Client: A tryptophan on one of the target's helices is the most distinctive residue at this site. The target is a UPF0033 domain-containing protein from Pyrodictium, possibly just one domain of it.

Target: MGASTPRTPSHVSRPTTVLGEHLVAQQGEVVDLRGKICPEPYVRAMKLLEQAPKGSVLRIVMDSWRCVIMLVSAVKALGMKVDVAKHDEKSFLITIEKSVEEKKEKS

Starting minibinder: MSPEELERMMRRLQRRLRRILERYGPEKYAGAIRMLEEFFETFRELMRIQGPRPENRREFLENLETLFMFLMYAFGLPDEVEREMMRVYNAQ

A model of the two together, with the target as the first chain:
């Protein structure tokens, strides 16, 4: 009974994940491209963006100002929404929304 | 160089490069002009996000070089643009 709950947490398996759905997905799809030499992070980010489904959100971490500028500029030229925030002392978190604000389906 | 001096230099360069490209062919260089405008706006935004830093001038010059290489590759640039870029690099 009381001792029946050993230190082995046999319940961790199910989670909460489901119950926390209305709370948000806990795992972001953050792609960490720090430590790579430009233009590699830019090339990989653009490839991921090209492959991403419409309506998805891509989150990328980069520590090269040059590649951040290239990526942000390219994304804006494509008409997509992009946000840049500080990630840590030397890096930025770039959040790109691959959404097309076209018209709603006729419904 | 102070942050205010850097900002003034960036605005002057942006305006000058835009005028050169418009003079040489506003239709031919419309894409280049758009990217030029976005580049300067984005760089200023990054400066706001991180705050003024001693590295801002060096970072600007490095990114300006990247912009020049990209625009040359994507659109080709008139010789006057190349000379203007070299003038900025040589002025330190």
């Amino acid at each position: 009974m009381g001792a029946s709950t050993p230190r082995t947490p046999s319940h961790v398996s199910r989670p909460t994940t489901v119950l926390g759905e209305h709370l948000v997905a806990q795992q972001g799809e953050v792609v960490d491209l720090r430590g790579k030499i430009c233009p590699e992070p830019y090339v990989r980010a653009m490839k991921l963006l090209e492959q991403a489904p419409k309506g998805s959100v891509l989150r990328i971490v980069m520590d090269s100002w040059r590649c951040v500028i290239m990526l942000v500029s390219a994304v804006k030229a494509l008409g997509m929404k992009v946000d840049v925030a500080k990630h840590d002392e030397k890096s930025f978190l770039i959040t790109i929304e691959k959404s097309v604000e076209e018209k709603k389906e006729k419904s | 160089m102070s942050p205010e001096e850097l900002e003034r230099m960036m605005r002057r360069l942006q305006r000058r490069l835009r005028r050169i490209l418009e003079r040489y062919g506003p239709e031919k260089y419309a894409g280049a002009i758009r990217m030029l405008e976005e580049f300067f706006e984005t760089f200023r935004e990054l400066m706001r996000i991180q705050g003024p830093r001693p590295e801002n001038r060096r970072e600007f010059l490095e990114n300006l070089e990247t912009l020049f290489m990209f625009l040359m590759y994507a659109f080709g640039l008139p010789d006057e643009v190349e000379r203007e870029m070299m003038r900025v690099y040589n002025a330190q």

Consultant: Every structure and outcome here comes from comparing computed models, not from measurement. Each variant carries mutations in the binder and is judged against the baseline, the best design so far.

Client: The starting design has no reliable pose, so its contacts are unknown. Will leucine 46 to serine in helix 2, with glutamate 59 to aspartate in helix 3, let it engage the target more strongly?

Consultant: No, less strongly, by prediction. The variant has no reliable pose either, so contacts cannot explain the drop. The start remains the baseline.

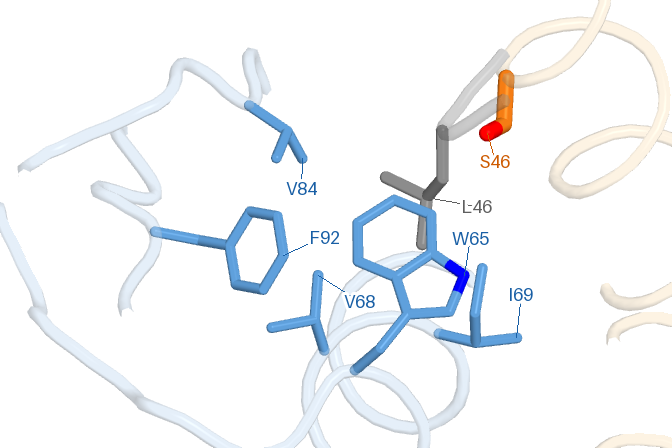
Leucine 46 to serine near target Trp65, Val68, Ile69 and Phe92, with the old side chain gray, the new one orange and target residues blue. These views use one predicted model apiece and draw its polar contacts as dashes; the text follows the consensus of the predictions, so the two can differ.

Client: Still without known contacts, is binding tighter or looser after methionine 47 to isoleucine and glutamine 50 to methionine, both in helix 2?

Consultant: Tighter, the models say, and both carry forward. A pose emerges with Ile47 against target Trp65, and Met50 among target Trp65, Lys86, Glu89, Lys90 and Phe92. Covering those aromatic rings with nonpolar side chains probably helps, though the mutations share the credit.

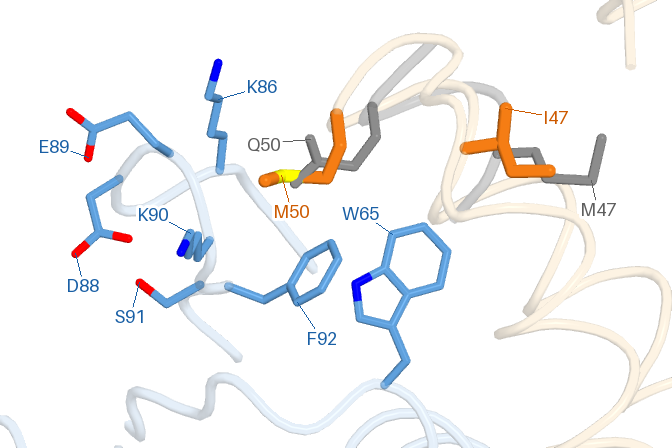
Glutamine 50 to methionine and methionine 47 to isoleucine, with target Trp65, Lys86, Lys90 and Phe92.

Client: Binder Thr66, in helix 3, touches and hydrogen-bonds to target Arg66. What does threonine 66 to aspartate do to affinity?

Consultant: It raises predicted affinity and joins the baseline. Aspartate forms a salt bridge with that arginine. Pairing opposite charges apparently outweighs the loss of a hydrogen bond from binder Asn63 to the arginine's backbone.

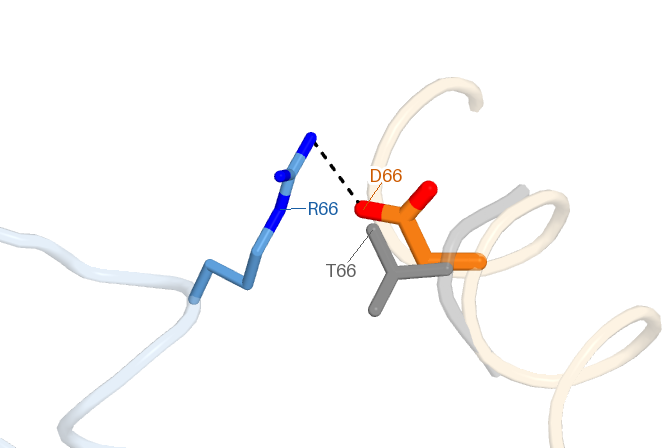
Threonine 66 to aspartate beside target Arg66.

Client: Binder Leu46 nestles among target Trp65, Val68, Ile69 and Phe92. Is the leucine 46 to asparagine variant going to bind worse?

Consultant: Yes, far worse in the prediction, so leucine stays. The model no longer settles on a pose. Asparagine is close to leucine in size, but these oily neighbours probably offer its amide nothing to replace the water it must shed.

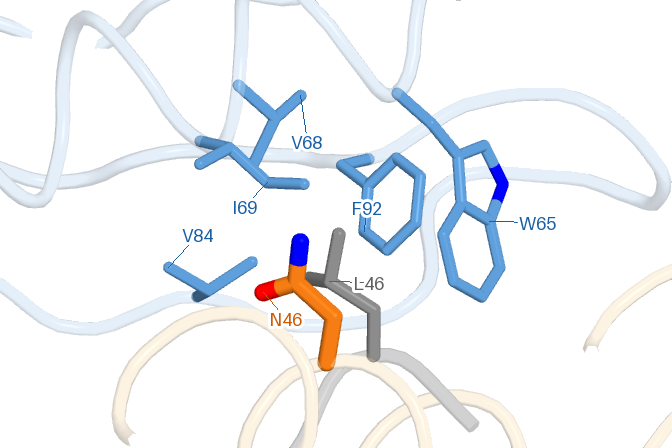
Leucine 46 to asparagine among target Trp65, Val68, Ile69 and Phe92.

Client: In helix 2, Ile49 rests on the target's strand residues Val84, Ala85, Lys86 and Phe92. How does isoleucine 49 to methionine alter recognition?

Consultant: Predicted recognition worsens, and the baseline stands. Methionine reaches the same residues, although binder Asp66 no longer lies snugly against target Arg66. The contacts explain little; perhaps a compact, branched side chain fits the strands better.

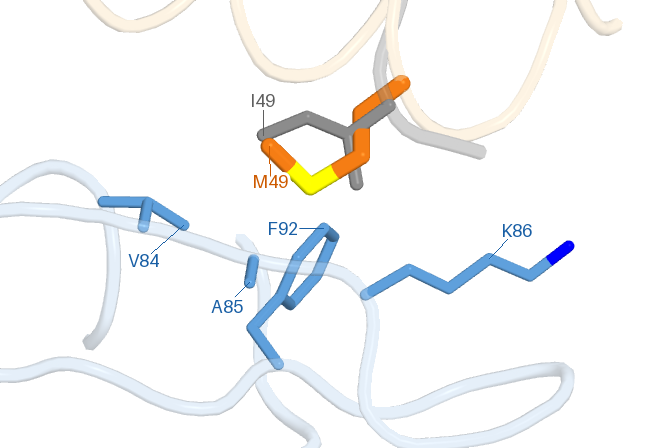
Isoleucine 49 to methionine beside target Val84, Ala85, Lys86 and Phe92.

Client: Binder Met50 touches target Trp65, Lys86, Lys90 and Phe92. Will methionine 50 to isoleucine strengthen engagement?

Consultant: No, engagement is predicted to be much weaker, so methionine stays. Isoleucine keeps the other partners but misses target Lys86. It is also hydrophobic, which suggests that methionine's reach and flexibility matter here.

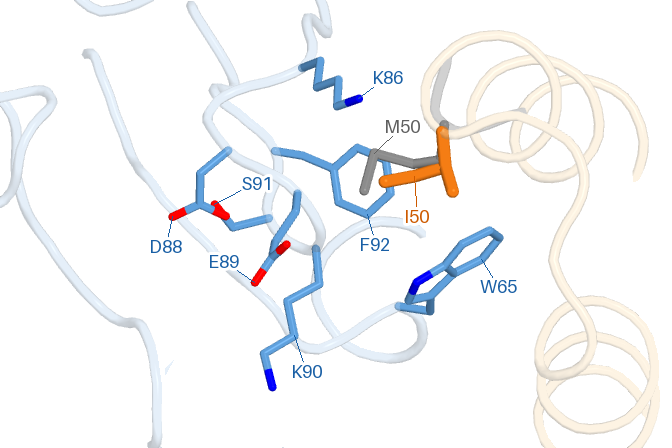
Methionine 50 to isoleucine, with target Trp65, Lys86, Lys90 and Phe92.

Client: Binder Glu59 only grazes target Trp65. Tighter or looser after glutamate 59 to tryptophan?

Consultant: Looser, as modelled, and we keep glutamate. The new ring finds no lasting hold on the target, and binder Asp66 loses its close packing with target Arg66. Extra bulk seems to buy nothing at this edge.

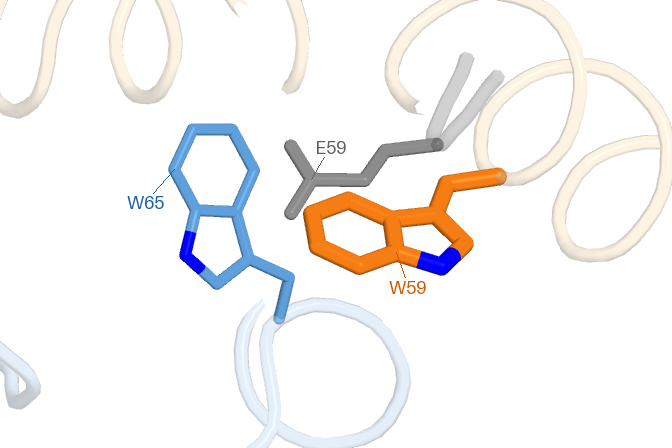
Glutamate 59 to tryptophan near target Trp65.

Client: Back to Ile49, lying on target Val84, Ala85, Lys86 and Phe92. What does isoleucine 49 to phenylalanine do to affinity?

Consultant: It lowers expected affinity sharply, so isoleucine remains. The pose becomes uncertain. Given the methionine result, this spot probably selects for shape, and a rigid ring may be too large for it.

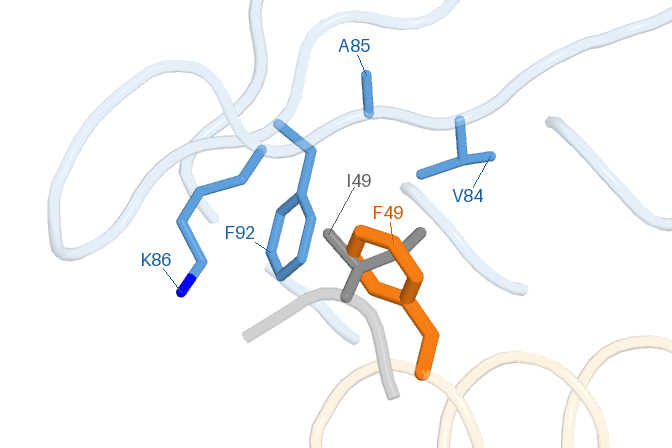
Isoleucine 49 to phenylalanine beside target Val84, Ala85, Lys86 and Phe92.

Client: Neither Met35 in helix 2 nor Phe60 in helix 3 touches the target consistently. Is a variant with methionine 35 to phenylalanine and phenylalanine 60 to leucine going to bind worse?

Consultant: No, it is predicted to bind better and becomes the baseline. Phe35 lies across target Met70, Ser73 and Ala74, while Leu60 still has no steady partner. Binder Thr42 gains a hydrogen bond to target Ser73. Binder Asp66 and Phe70 now touch target Met70, with the aspartate less closely packed on target Arg66. The new ring is a plausible cause, but it is not tested alone.

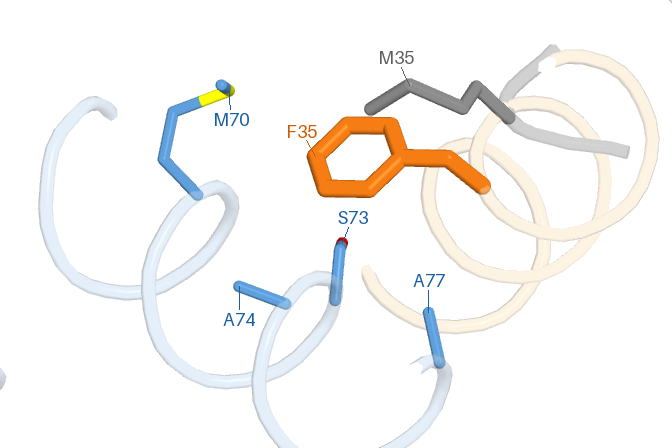
Methionine 35 to phenylalanine, with target Met70, Ser73 and Ala74.

Client: In helix 2, Phe43 touches target Ile69, and Met50 now spans target Trp65, Lys86, Lys90, Ser91 and Phe92. How do phenylalanine 43 to histidine and methionine 50 to alanine alter recognition?

Consultant: Recognition worsens in the model, and neither is kept. His43 still meets target Ile69 and binder Leu46 picks up target Val84, but Ala50 reaches only target Phe92. The shortened side chain may be responsible, as may histidine's greater polarity.

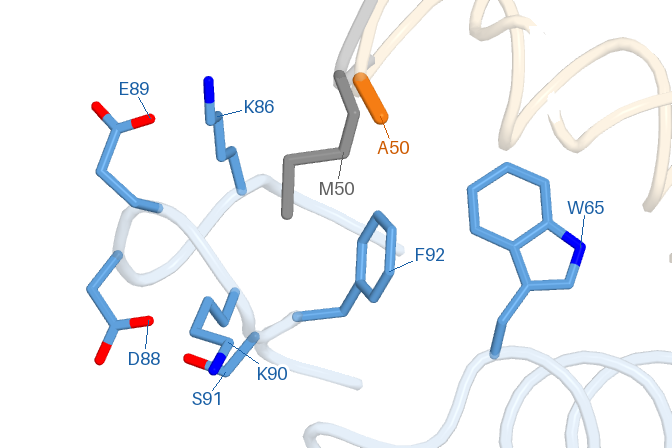
Methionine 50 to alanine, with target Trp65, Lys86, Lys90 and Phe92.

Client: Binder Asp66 forms its salt bridge with target Arg66 and touches target Met70. Will aspartate 66 to methionine give stronger engagement?

Consultant: No, weaker, by prediction, so aspartate stays. Methionine touches both residues but cannot form the salt bridge. As with the threonine comparison, the negative charge appears to be what counts.

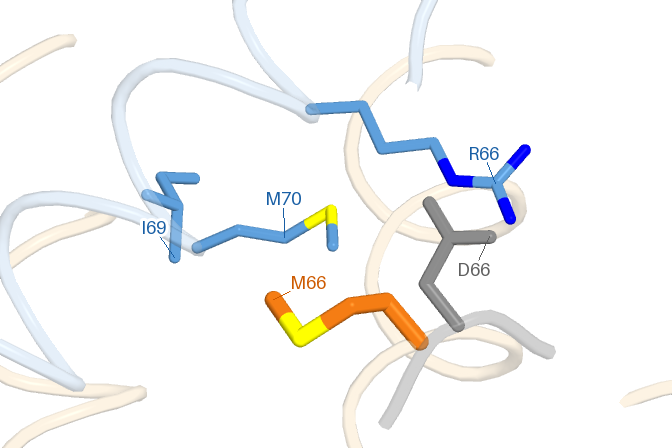
Aspartate 66 to methionine beside target Arg66, Ile69 and Met70.

Client: Binder Phe35 covers target Met70, Ser73 and Ala74, while Met50 stretches from target Trp65 to the Lys86 to Phe92 hairpin. Tighter or looser after phenylalanine 35 to methionine and methionine 50 to glutamine?

Consultant: Much looser in the prediction, and the baseline holds. With the starting residues restored, Met35 has no stable contact, Gln50 keeps only target Trp65 and Phe92, and binder Asp66 leaves target Met70. Both ends of the helix seem to lose their grip, and their shares cannot be separated.

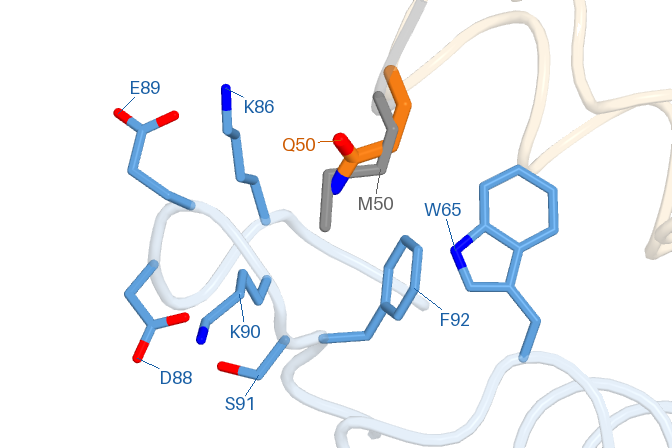
Methionine 50 to glutamine, with target Trp65, Lys86, Lys90 and Phe92.

Client: Leu46 still sits among target Trp65, Val68, Ile69 and Phe92. What does leucine 46 to phenylalanine do to affinity?

Consultant: Computed affinity falls steeply, so leucine stays. The ring misses target Val68 and the binder shifts. Its Thr42 loses the hydrogen bond to target Ser73, Ile47 leaves target Trp65, and Ile49 leaves target Ala85. Taken with asparagine, this suggests the pocket needs both a nonpolar side chain and leucine's size.

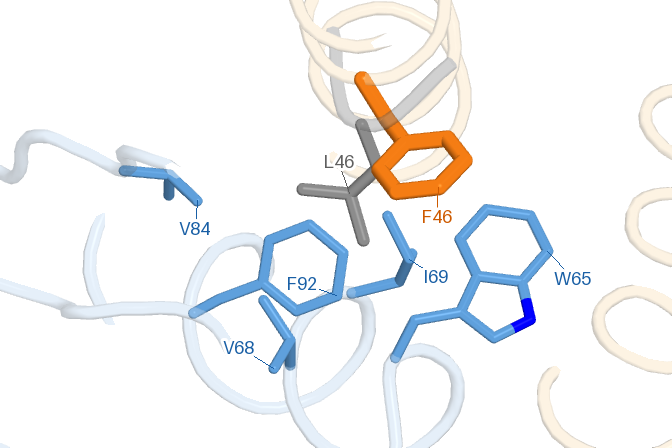
Leucine 46 to phenylalanine among target Trp65, Val68, Ile69 and Phe92.

Client: Phe35 lies on target Met70, Ser73 and Ala74, and Glu38, a helical turn along, touches target Ser73 and Lys76. Is a variant with phenylalanine 35 to isoleucine and glutamate 38 to phenylalanine going to bind worse?

Consultant: Yes, worse as modelled, so both are dropped. Phe38 adds target Ala77, binder Glu41 gains a salt bridge to target Lys76, and binder Asp66 settles against target Arg66. However, Ile35 has no steady contact, Thr42 loses its hydrogen bond, and binder Asp66 and Phe70 leave target Met70. Those losses plausibly follow from removing the ring at 35, though this pair cannot prove it.

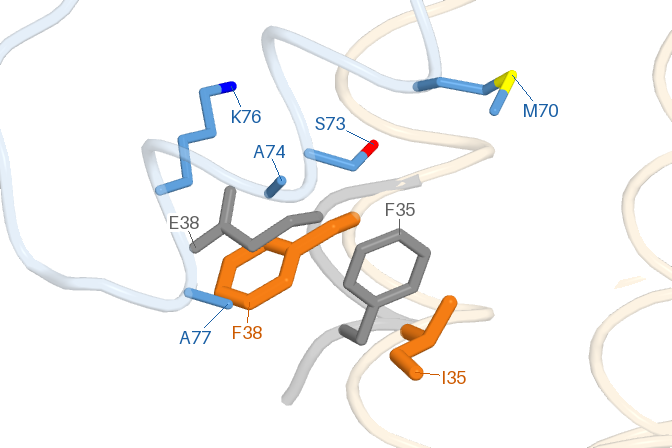
Glutamate 38 to phenylalanine and phenylalanine 35 to isoleucine, with target Met70, Ser73, Ala74, Lys76 and Ala77.

Client: With Glu38 against target Ser73 and Lys76, how does glutamate 38 to leucine alone alter recognition?

Consultant: Predicted recognition improves, and leucine enters the baseline. It keeps both partners, adds target Ala77 and hydrogen-bonds through its backbone to target Ser73. Binder Arg34 also bonds to the backbone of target Lys76. Despite the lysine's charge, a nonpolar residue seems to suit this spot, probably by lying along its hydrocarbon stem and the alanine.

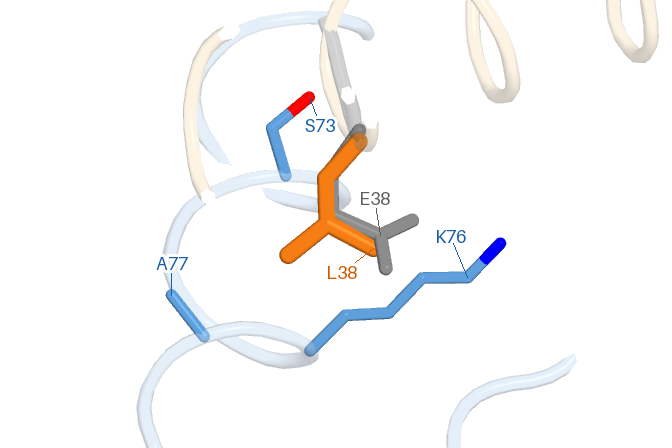
Glutamate 38 to leucine beside target Ser73, Lys76 and Ala77.

Client: Binder Phe70, in helix 3, leans on target Met70. Will phenylalanine 70 to histidine let the binder engage more strongly?

Consultant: No, far less strongly, the models predict, so phenylalanine stays. Histidine touches target Arg66 instead. Binder Phe35 loses target Met70 and Ala74, and Arg34 loses its hydrogen bond. The two phenylalanines may form a joint hydrophobic cover over the methionine, which a polar ring disrupts.

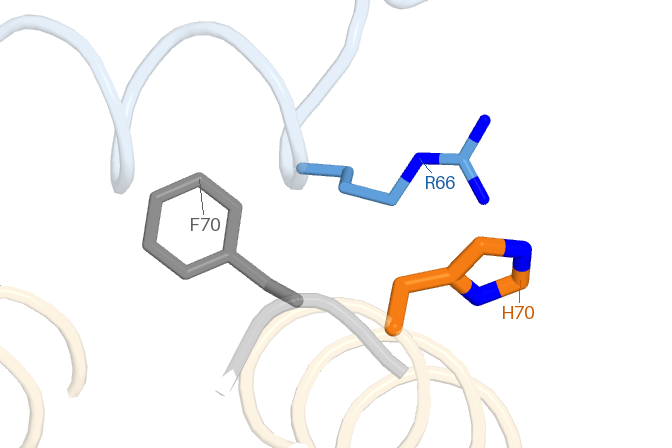
Phenylalanine 70 to histidine near target Arg66, with the old binder laid onto the new pose.

Client: Leu38 contacts target Ser73, Lys76 and Ala77, with that backbone bond to the serine. Tighter or looser after leucine 38 to tyrosine?

Consultant: Neither, really, in the prediction, and the baseline keeps leucine. Tyrosine covers the same residues. The hydrogen bonds from binder positions 34, 38 and 42 disappear, while Met50 gains target Glu89. This position seems to tolerate a ring, and those bonds may not be essential.

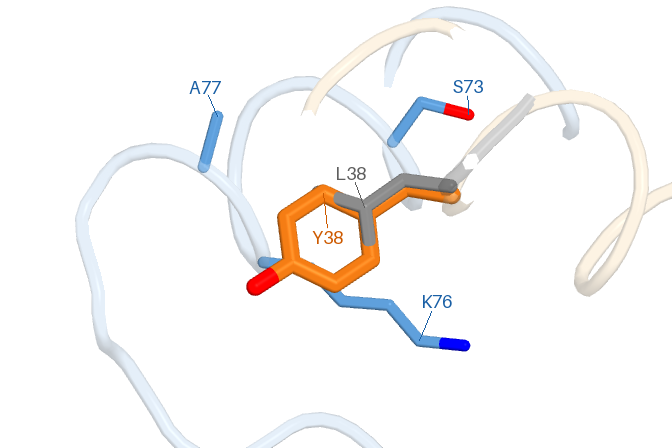
Leucine 38 to tyrosine beside target Ser73, Lys76 and Ala77.

Client: Binder Asn63, in helix 3, sits against target Arg66. What does asparagine 63 to serine do to affinity?

Consultant: It raises predicted affinity, and serine is kept. It only brushes target Trp65, Arg66 and Ile69, and binder Phe39 loses touch with target Met70. The contacts do not explain the gain, though a smaller side chain might ease crowding.

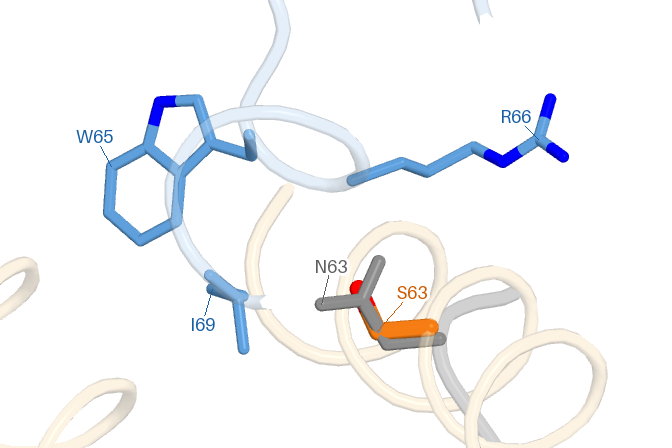
Asparagine 63 to serine near target Trp65, Arg66 and Ile69.

Client: Which design is best overall?

Consultant: That last variant, which has a confidently modelled interface and is predicted to bind far better than the start. It carries Phe35, Leu38, Ile47, Met50, Leu60, Ser63 and Asp66.

Final design: MSPEELERMMRRLQRRLRRILERYGPEKYAGAIRFLELFFETFRELIRIMGPRPENRRELLESLEDLFMFLMYAFGLPDEVEREMMRVYNAQ

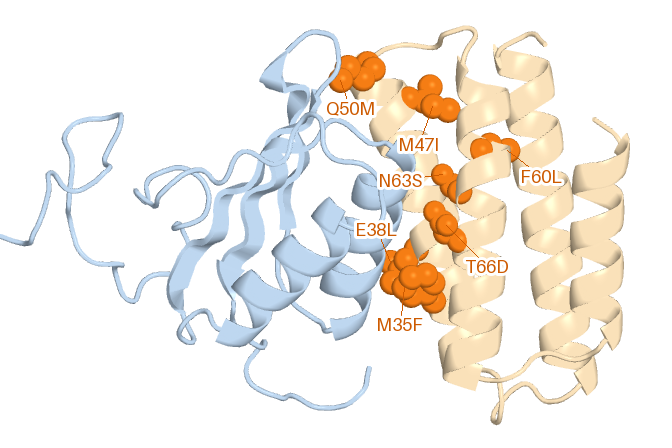
The final complex, with the target pale blue, the binder pale orange and side chains that differ from the start as orange spheres.

Client: So what does this target want from a binder?

Consultant: The predictions favor a well-fitted hydrophobic face on binder helix 2. Leucine at 46 fills the pocket formed by target Trp65, Val68, Ile69 and Phe92. Compact isoleucine at 49 lies on the strands, and long, flexible methionine at 50 reaches from the tryptophan toward the target's lysines, with Phe43 and Ile47 alongside.

Further along, they favor phenylalanine at binder position 70, and probably at 35, over target Met70, with leucine or tyrosine at 38 by target Ala77. Charge belongs opposite charge: binder Asp66 pairs with target Arg66, and binder Glu45, never varied, with target Lys76. A small serine suits 63.

The models argue against polar replacements at binder positions 46 and 70, aromatic rings at 46 and 49, shorter side chains at 50, tryptophan at 59, and giving up the negative charge at 66.